A tryptophan in a loop is the most distinctive feature of this site: a broad, flat aromatic side chain with polar, charged and greasy neighbors. The target is FlaF, a flagellar biosynthesis regulator from Devosia, and the sequence shown may be only one domain of it. The binder is an antibody Fv, a VH paired with a VL. Every structure and every binding outcome described here was computed, and nothing was measured at the bench.

Target sequence: MLLVKAAMGIQRVRDQWPVSFGELRVALTFNRKLWTVFMGSSVRDDNTLPAAVRQNVANLGIFILNETREILLEPTAPAKLDVLININRQLAAGLRGS

Starting VH and VL: VH: EVQLVESGGGLVQPGGSLRLSCAASEFTFSDYHMSWVRQAPGKGLEWVSVIGTSGSTYYADSVKGRFTISRDNSKNTLYLQMNSLRAEDTGVYYCARFDFYFLRYWGQGTLVTVSS VL: DIQMTQSPSSLSASVGDRVTITCQASQDIGTSINWYQQKPGKAPKLLIFDKSRLATGVPSRFSASGSGTDFTFTISSLQPEDIATYYCHQSHSRNITFGQGTRLEIK

In silico complex, binder last:
């Protein structure tokens, strides 16, 4: 649910134009905070998700945090947001069907 | 290096029409919002229009209803159709690429003169 | 529309001088201000975006700061090649607007 909400927020910035850099920062910060929580949860022993899913969350979380830093440091193309949107939507779909 | 080359400027009478083109190269054109910005002789910069990557368009109030921005991603080309031209539309028209919300790359401009 | 009031409209300074140009927005625009340089007969060039961030390849003598509605652009030590007109630009709203420009000349 929160993964889809974060993806929708990023999608609005991706599709809207021109919008402020502040709106981009808010959308990306929301997703970054969400993934920081997911990464922390993925390493806990009491996590009920399958081990392969937990490893994928940790790996994707690292990628998300790095990509978010690069976009905020030197924004170039709205299309760079597509990978973040897709990761969130794919993980949300996988968690629903797991 | 990013290149933007405007063409189609010229002399036109008030009430006339003109179509500007901007040929884009050295980047993935379809990934970027594109804009027209104009500058009257001896005056400052005035934003005219923007077209987003999804085809959404927005216009300055001074040109709304008279100008139409469009893009052809298969030809890497941005267009501005200008109708019902007025003397105050005279100026250099720049094609510019948004890097998100700021105009990083600009073309050389094409001169539009609206005069009797 | 958000109005950007830029001052001064023209400025004359000597090589090596510290140059300051100001821009005032008619409402709070956060960090959504960008600065452009336009040399005579040329297209504008982005210098600074998101209030204070230098674009790639821009010399460190250029800087900018401010908050809310009041913004400042500074050249710490004027060089001969800095002769240009400088524009602020707000990207806070969909109807983006530019300041009227500041023409900078060397004494």
């Amino acid at each position: 649910m929160l993964l889809v909400k974060a993806a929708m927020g990023i999608q609005r910035v991706r599709d809207q134009w021109p919008v402020s850099f502040g709106e981009l920062r808010v959308a990306l910060t929301f997703n970054r905070k969400l993934w920081t929580v997911f990464m922390g949860s993925s390493v806990r022993d009491d996590n009920t998700l399958p081990a392969a899913v937990r490893q994928n969350v940790a790996n994707l979380g690292i990628f998300i945090l790095n990509e978010t830093r690069e976009i905020l440091l030197e924004p170039t193309a709205p299309a760079k947001l597509d990978v973040l949107i897709n990761i969130n939507r794919q993980l949300a779909a996988g968690l629903r069907g797991s | 290096e990013v290149q933007l080359v405007e063409s189609g400027g010229g002399l036109v009478q008030p009430g006339g029409s003109l179509r500007l083109s901007c040929a884009a190269s050295e980047f993935t054109f379809s990934d970027y919002h594109m804009s027209w910005v104009r500058q009257a002789p001896g005056k400052g910069l005035e934003w005219v229009s923007v077209i987003g990557t999804s085809g959404s368009t927005y216009y300055a109030d001074s040109v709304k209803g008279r100008f139409t921005i469009s893009r052809d991603n298969s030809k890497n080309t941005l267009y501005l159709q200008m109708n019902s031209l007025r003397a105050e539309d005279t100026g250099v028209y720049y094609c510019a690429r948004f890097d998100f919300y700021f105009l990083r790359y600009w073309g050389q401009g094409t001169l539009v003169t609206v005069s009797s | 529309d958000i109005q950007m009031t830029q001052s001064p409209s023209s400025l004359s300074a000597s090589v090596g001088d510290r140059v300051t140009i100001t821009c005032q927005a008619s409402q709070d625009i956060g960090t959504s201000i960008n600065w452009y340089q336009q040399k005579p007969g040329k297209a504008p060039k982005l210098l600074i975006f998101d209030k204070s961030r230098l674009a790639t390849g821009v010399p460190s003598r250029f800087s900018a700061s401010g908050s809310g509605t009041d913004f400042t652009f500074t050249i710490s030590s004027l060089q001969p090649e800095d002769i240009a007109t400088y524009y602020c630009h707000q990207s806070h709203s969909r109807n983006i607007t530019f300041g009227q420009g500041t023409r900078l000349e060397i004494k």

Residues are numbered sequentially along each chain, not by an antibody scheme. The tryptophan is W17 of the target, followed in the same loop by P18, V19 and S20. A second loop, E74 to A77, lies between helical residues L72 and L73 on one side and P78, A79 and L81 on the other. In the starting model, VH H33, V50 and Y58 touch W17, while VH F100, in CDR-H3, reaches across P75, T76, A77, P78 and L81. VL sits near F21 and E74 through CDR-L2, and near P18 through CDR-L3.

The first mutant carries VH Y101->L, in CDR-H3. It ranks about level with the starting design, which stays the best design so far. Tyrosine and leucine both rest against target V19, S20 and F21. Because leucine keeps the same three neighbors, the ring and hydroxyl of Y101 probably add little to the prediction here.

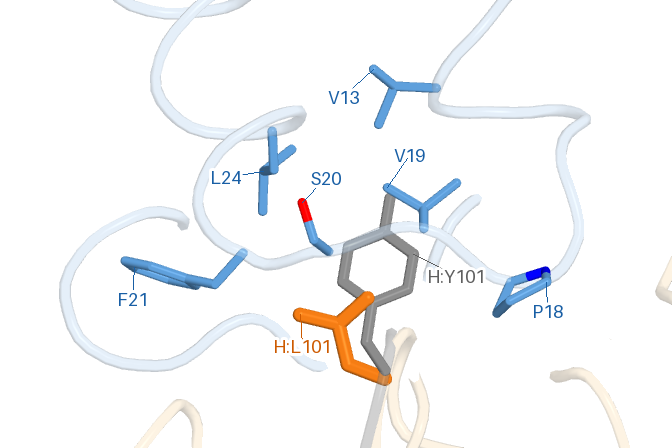
VH Y101->L, with the old side chain in gray, the new one in orange and target residues including V19, S20 and F21 in blue. Here and below, any dashes link polar atoms that lie close in one sampled model; the text counts only contacts that most of the models share.

The next mutant combines VH F98->L in CDR-H3 with VL H92->K in CDR-L3. It outperforms the starting design in silico and becomes the best design so far. F98 only grazes target T76, whereas L98 lies against W17. VL position 92 stays marginal, shifting from the edge of S20 to the edge of P18. VH R104 also gains contact with E74. Greasy contact between L98 and W17 is a plausible reason, but the two mutations were not separated.

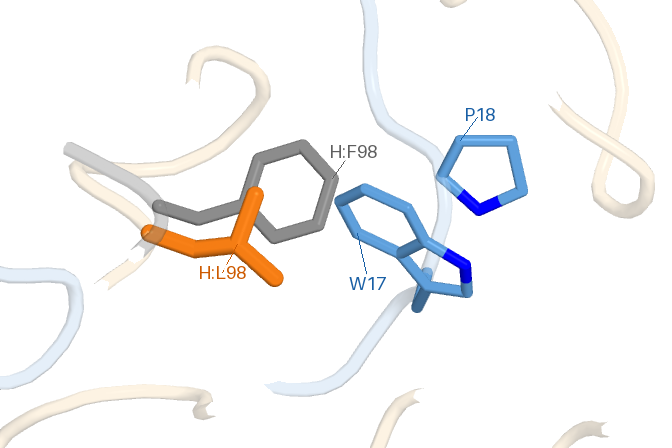
VH F98->L, drawn with target W17 and P18.

Next come VH F100->L, in CDR-H3, and VL F49->G, a framework position beside CDR-L2. The pair brings no real change in predicted affinity, so the best design so far is kept. L100 holds on to L24, P75 and P78 but gives up V19, A77 and L81, while a backbone-to-backbone hydrogen bond forms with T76. G49 loses F49's contact with E74 and P75, and VH R104 loses its salt bridge with E74. New contacts from VH Y101 to P75 and VL S91 to P18 may offset these losses.

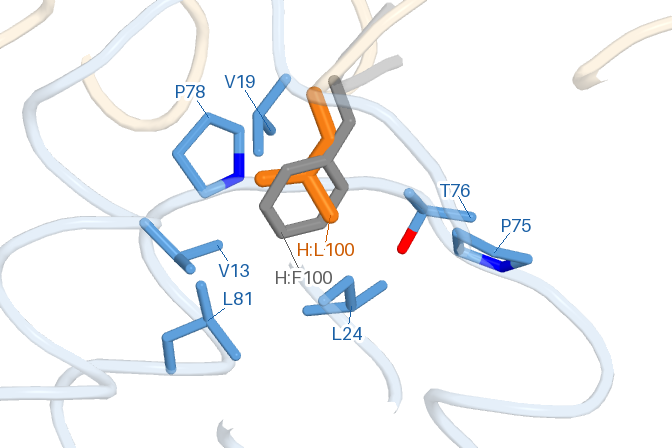
VH F100->L, drawn with target residues including V19, P75, T76, P78 and L81.

A single mutation follows in CDR-L2, VL R53->W. This mutant underperforms in silico and is set aside. R53 lies against F21, and its side chain hydrogen-bonds to the backbone of L72 and L73. W53 makes neither hydrogen bond and only skims F21. The likely problem is that a bulky, uncharged ring is a poor substitute for a long, positively charged chain here.

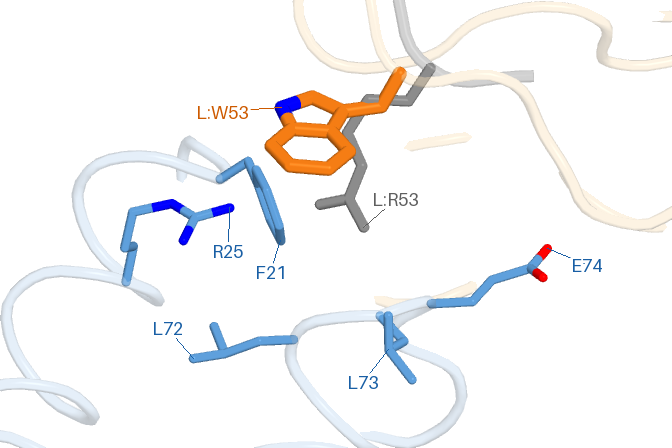
VL R53->W, drawn with target F21, R25, L72, L73 and E74.

The following mutant joins VL A55->L in CDR-L2 to VL R94->K in CDR-L3. Its predicted affinity increases, and both mutations are carried forward. A55 hardly meets E74, whereas the larger L55 rests against it. K94 keeps R94's contact with W17 and P18, and its backbone now hydrogen-bonds to W17. VH Y101 loses S20 and VH R104 loses its contact with E74. The extra size of L55 may help, though nothing here separates it from K94.

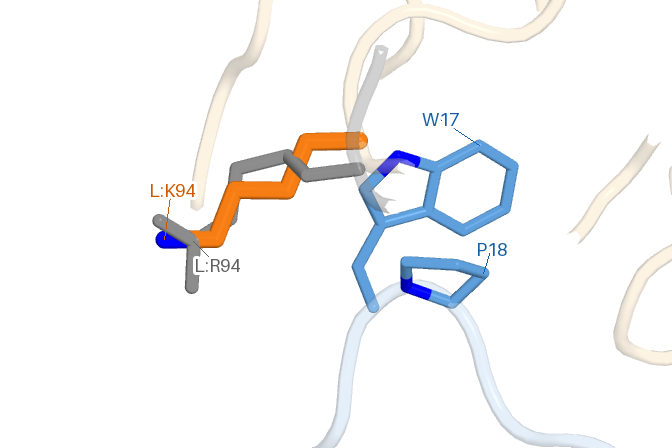
VL R94->K, drawn with target W17 and P18.

Two charged residues of CDR-H3 change together in the next mutant, VH D99->G and VH R104->F. The modelled interaction becomes far weaker, and the best design so far stands. D99 touches T76, while G99, with no side chain, merely brushes T76 and P78. R104 sits at the edge of E74; F104 moves onto T76 instead. VH H33 also loses P78, and F100 loses its backbone hydrogen bond with T76. Removing a positive charge near acidic E74 may contribute, but the drop cannot be divided between the two mutations.

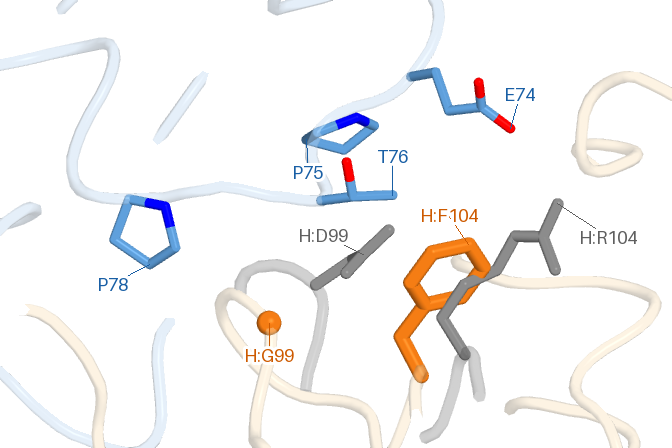
VH D99->G and VH R104->F, drawn with target E74, P75, T76 and P78.

Another pair spans two VH loops: H33->Y in CDR-H1 and Y101->T in CDR-H3. This mutant ranks about even with the best design so far, which is unchanged. H33 touches P78. Y33 touches both P78 and W17 and hydrogen-bonds to R14, including its backbone. T101 keeps V19 and picks up W17 and P18, but no longer meets F21. The smaller threonine's loss of F21 may cancel what the tyrosine adds.

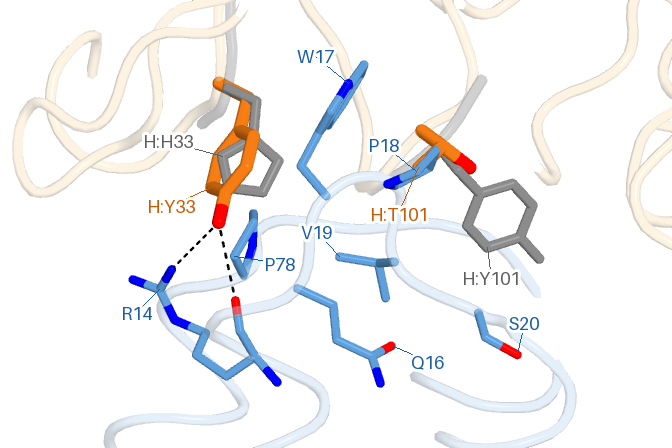
VH Y101->T and VH H33->Y, drawn with target residues including R14, W17, P18, V19 and P78.

In CDR-H2, VH G52->L is tested alone. It is computed to be favorable and joins the best design so far. G52 has no lasting contact with the target, while L52 lies against W17. As the only mutation, it can take the credit: the likely reason is that a greasy side chain now covers part of the tryptophan where glycine offers none.

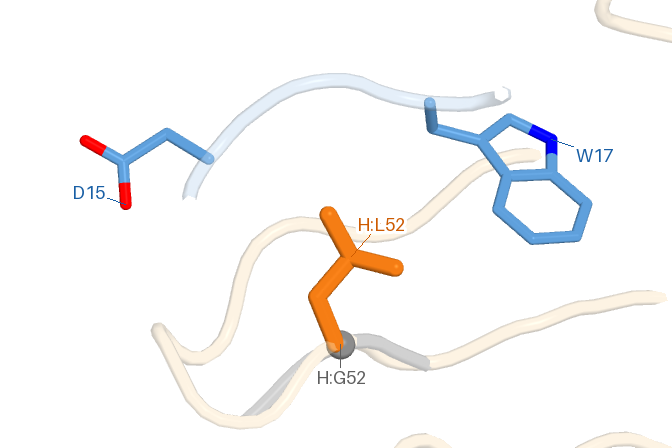
VH G52->L, drawn with target D15 and W17.

VL position 53 changes again, this time as R53->K. In silico the mutant is on a par with the best design so far and is not adopted. K53 loses the side-chain hydrogen bonds to the backbone of L72 and L73 but still lies against F21. Since tryptophan at this position ranks worse and lysine does not, a long, positively charged chain near F21 seems to matter more to the prediction than those two hydrogen bonds.

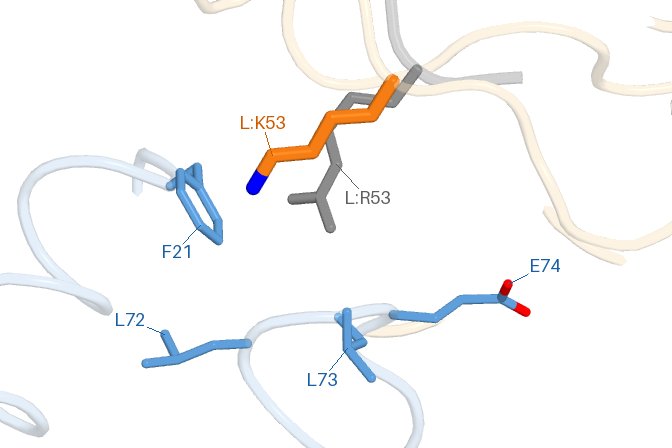
VL R53->K, drawn with target F21, L72, L73 and E74.

VL S93->T is a small change in CDR-L3, adding one methyl group. Predicted affinity hardly moves, and serine stays. Both side chains reach only the fringe of P18. With so little contact before or after, a near-neutral result is unsurprising.

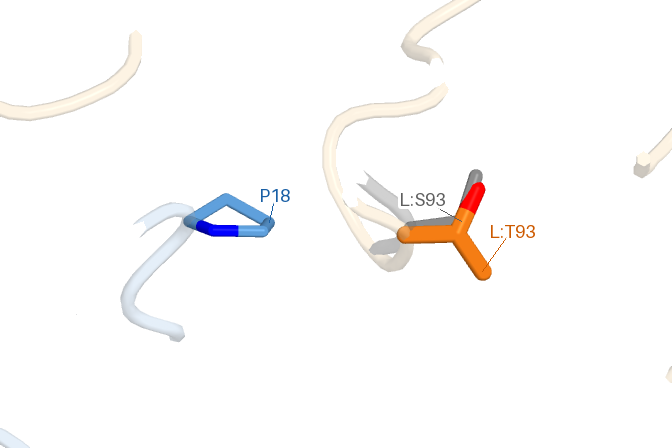
VL S93->T, drawn with target P18.

Next, two neighboring aromatics of CDR-H3 change at once: VH F100->L and VH Y101->F. The mutant neither gains nor loses appreciably in silico, so neither mutation is kept. L100 retains V19, P75, P78 and the backbone hydrogen bond with T76, but lets go of L24, A77 and L81. F101 keeps F21 and trades V19 for P75. Both new side chains are still greasy, which may be why the modelled interaction holds up.

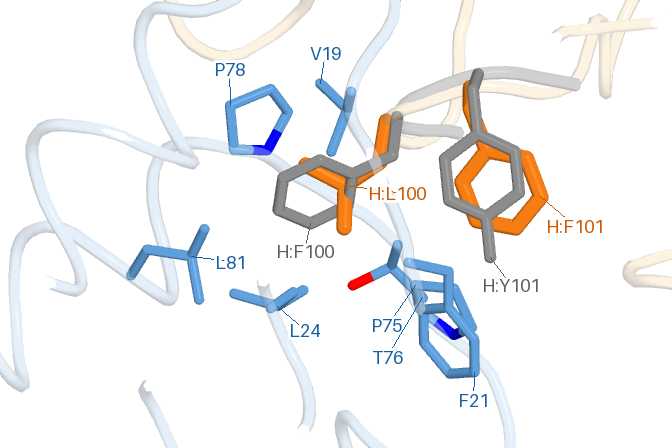
VH F100->L and VH Y101->F, drawn with target residues including V19, F21, P75, T76 and P78.

The next mutant pairs VH Y58->L in CDR-H2 with VL F49->Y in the framework. It ranks worse, and the best design so far remains in place. L58 still touches W17, as Y58 does. Y49 keeps E74 and P75 and even adds a side-chain hydrogen bond to the backbone of L73. The contacts therefore don't explain the decline. Loss of an aromatic ring beside W17 is one possibility, but the pair was never split.

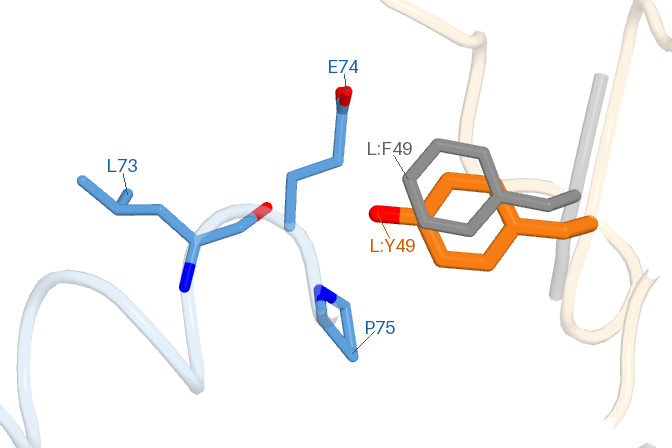
VL F49->Y, drawn with target L73, E74 and P75.

VH H33->Y returns, now with VH L98->R in CDR-H3. The combination is computed to be unfavorable and goes no further. Y33 keeps P78 and hydrogen-bonds to the backbone of R14. R98 still lies against W17, but VH T53 loses its hydrogen bond to R14 and F100 loses A77. Swapping a greasy residue for a charged one beside W17 is the likelier fault, since H33->Y was neutral in its earlier pairing, yet that is not proof.

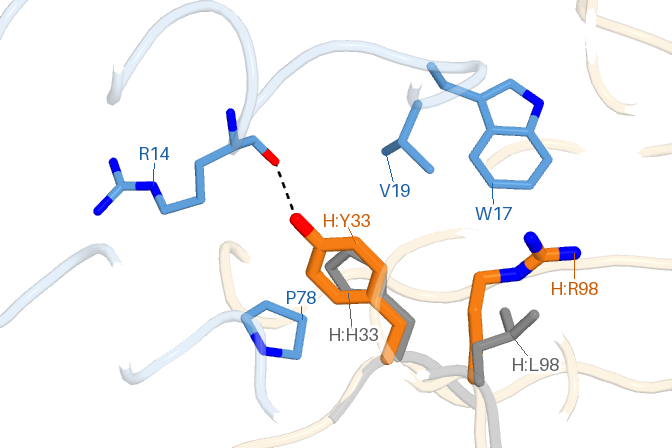
VH H33->Y and VH L98->R, drawn with target R14, W17, V19 and P78.

CDR-H1 and CDR-H2 change together in the next mutant, through VH Y32->L and VH V50->I. Predicted affinity decreases, and both original residues stay. Y32 touches T76 and A77; L32 keeps only A77. I50 sits against W17 just as V50 does. The smaller reach of leucine at 32 may account for the loss, though a contribution from I50 can't be excluded.

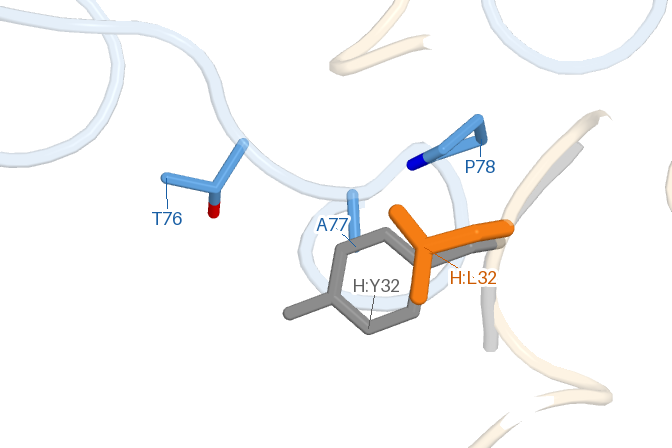
VH Y32->L, drawn with target T76, A77 and P78.

VH Y101->I in CDR-H3 is then combined with VL S91->V in CDR-L3. This mutant ranks better and becomes the best design so far. I101 keeps both V19 and F21. V91 grazes P18 and V19, where S91 grazes P18 alone, and VL I96 gains P18. Against that, VH F100 loses L24 and its backbone hydrogen bond with T76, and VL R53 loses its bond to the backbone of L72. The contacts don't clearly account for the gain, and leucine at 101 was neutral, so greasiness there is not a sufficient explanation.

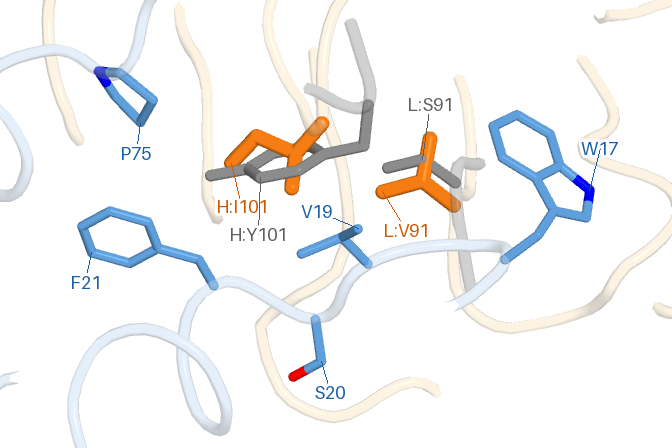
VH Y101->I and VL S91->V, drawn with target W17, V19, S20, F21 and P75.

VL N95->P, also in CDR-L3, is made on its own. The modelled interaction gets stronger, and proline is adopted. Neither N95 nor P95 has a lasting contact with the target. Next door, K94 gains contact with P18 but loses its backbone hydrogen bond to W17, and I96 lets go of P18. The mutation earns the credit, but the contacts don't say why.

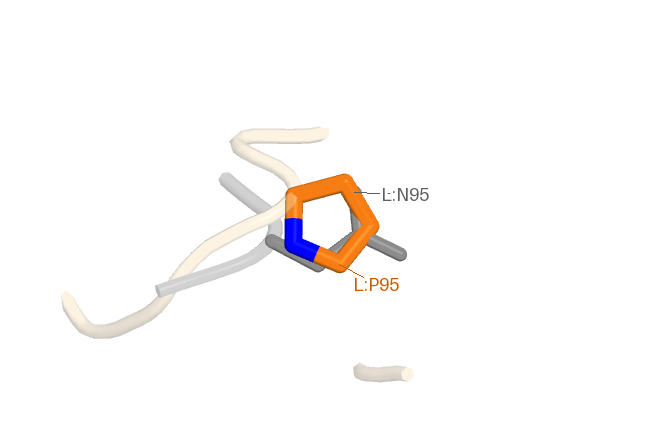
VL N95->P, with no target residue close enough to be drawn.

This last mutant is the overall best, and it ranks far better in silico than the starting design. It combines VH G52->L, F98->L and Y101->I with VL A55->L, S91->V, H92->K, R94->K and N95->P.

Final VH and VL: VH: EVQLVESGGGLVQPGGSLRLSCAASEFTFSDYHMSWVRQAPGKGLEWVSVILTSGSTYYADSVKGRFTISRDNSKNTLYLQMNSLRAEDTGVYYCARLDFIFLRYWGQGTLVTVSS VL: DIQMTQSPSSLSASVGDRVTITCQASQDIGTSINWYQQKPGKAPKLLIFDKSRLLTGVPSRFSASGSGTDFTFTISSLQPEDIATYYCHQVKSKPITFGQGTRLEIK

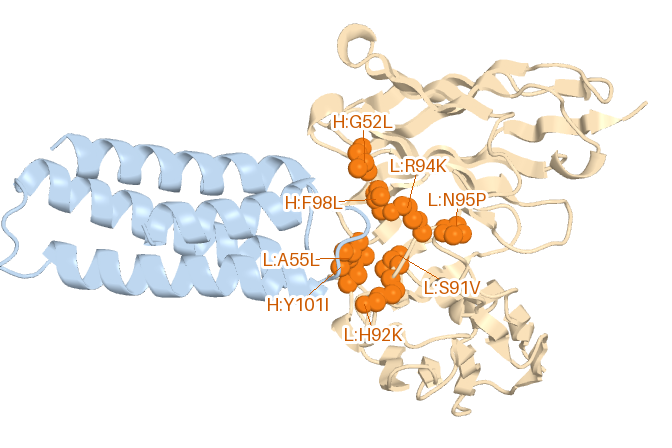
The whole final complex, with the target in pale blue, the binder in pale orange and the side chains that differ from the start as orange spheres.

What does this target want from a binder? Around W17, the predictions favor a greasy surround from VH: L52, the clearest case because it was tested alone, with L98, V50 and Y58. Leucine at 98 arrived with another mutation, but arginine there, also in a pair, ranked worse. Y58 and V50 are best left alone, although each was changed only alongside another residue.

Against the loop from E74 to A77, the predictions favor keeping Y32, D99 and R104 in VH. In the final model, R104 forms a salt bridge with E74, and losing D99 and R104 together was the costliest change. F100 spans much of this surface, yet leucine was tolerated there in two pairs. Position 101 is permissive too: leucine alone was neutral, threonine and phenylalanine were neutral in pairs, and isoleucine came with a gain it shares with VL V91.

In VL, position 53 calls for a long, positively charged side chain near F21: arginine or lysine, not tryptophan. L55 beside E74 and K94 beside W17 and P18 are favored as a pair, and P95 is favored on its own for reasons the contacts leave open. Above all, the predictions advise against putting charge at VH 98, stripping the charged pair from CDR-H3, or counting on an added hydrogen bond to make up for other changes: the ones gained by VH Y33 and VL Y49 never came with a better rank.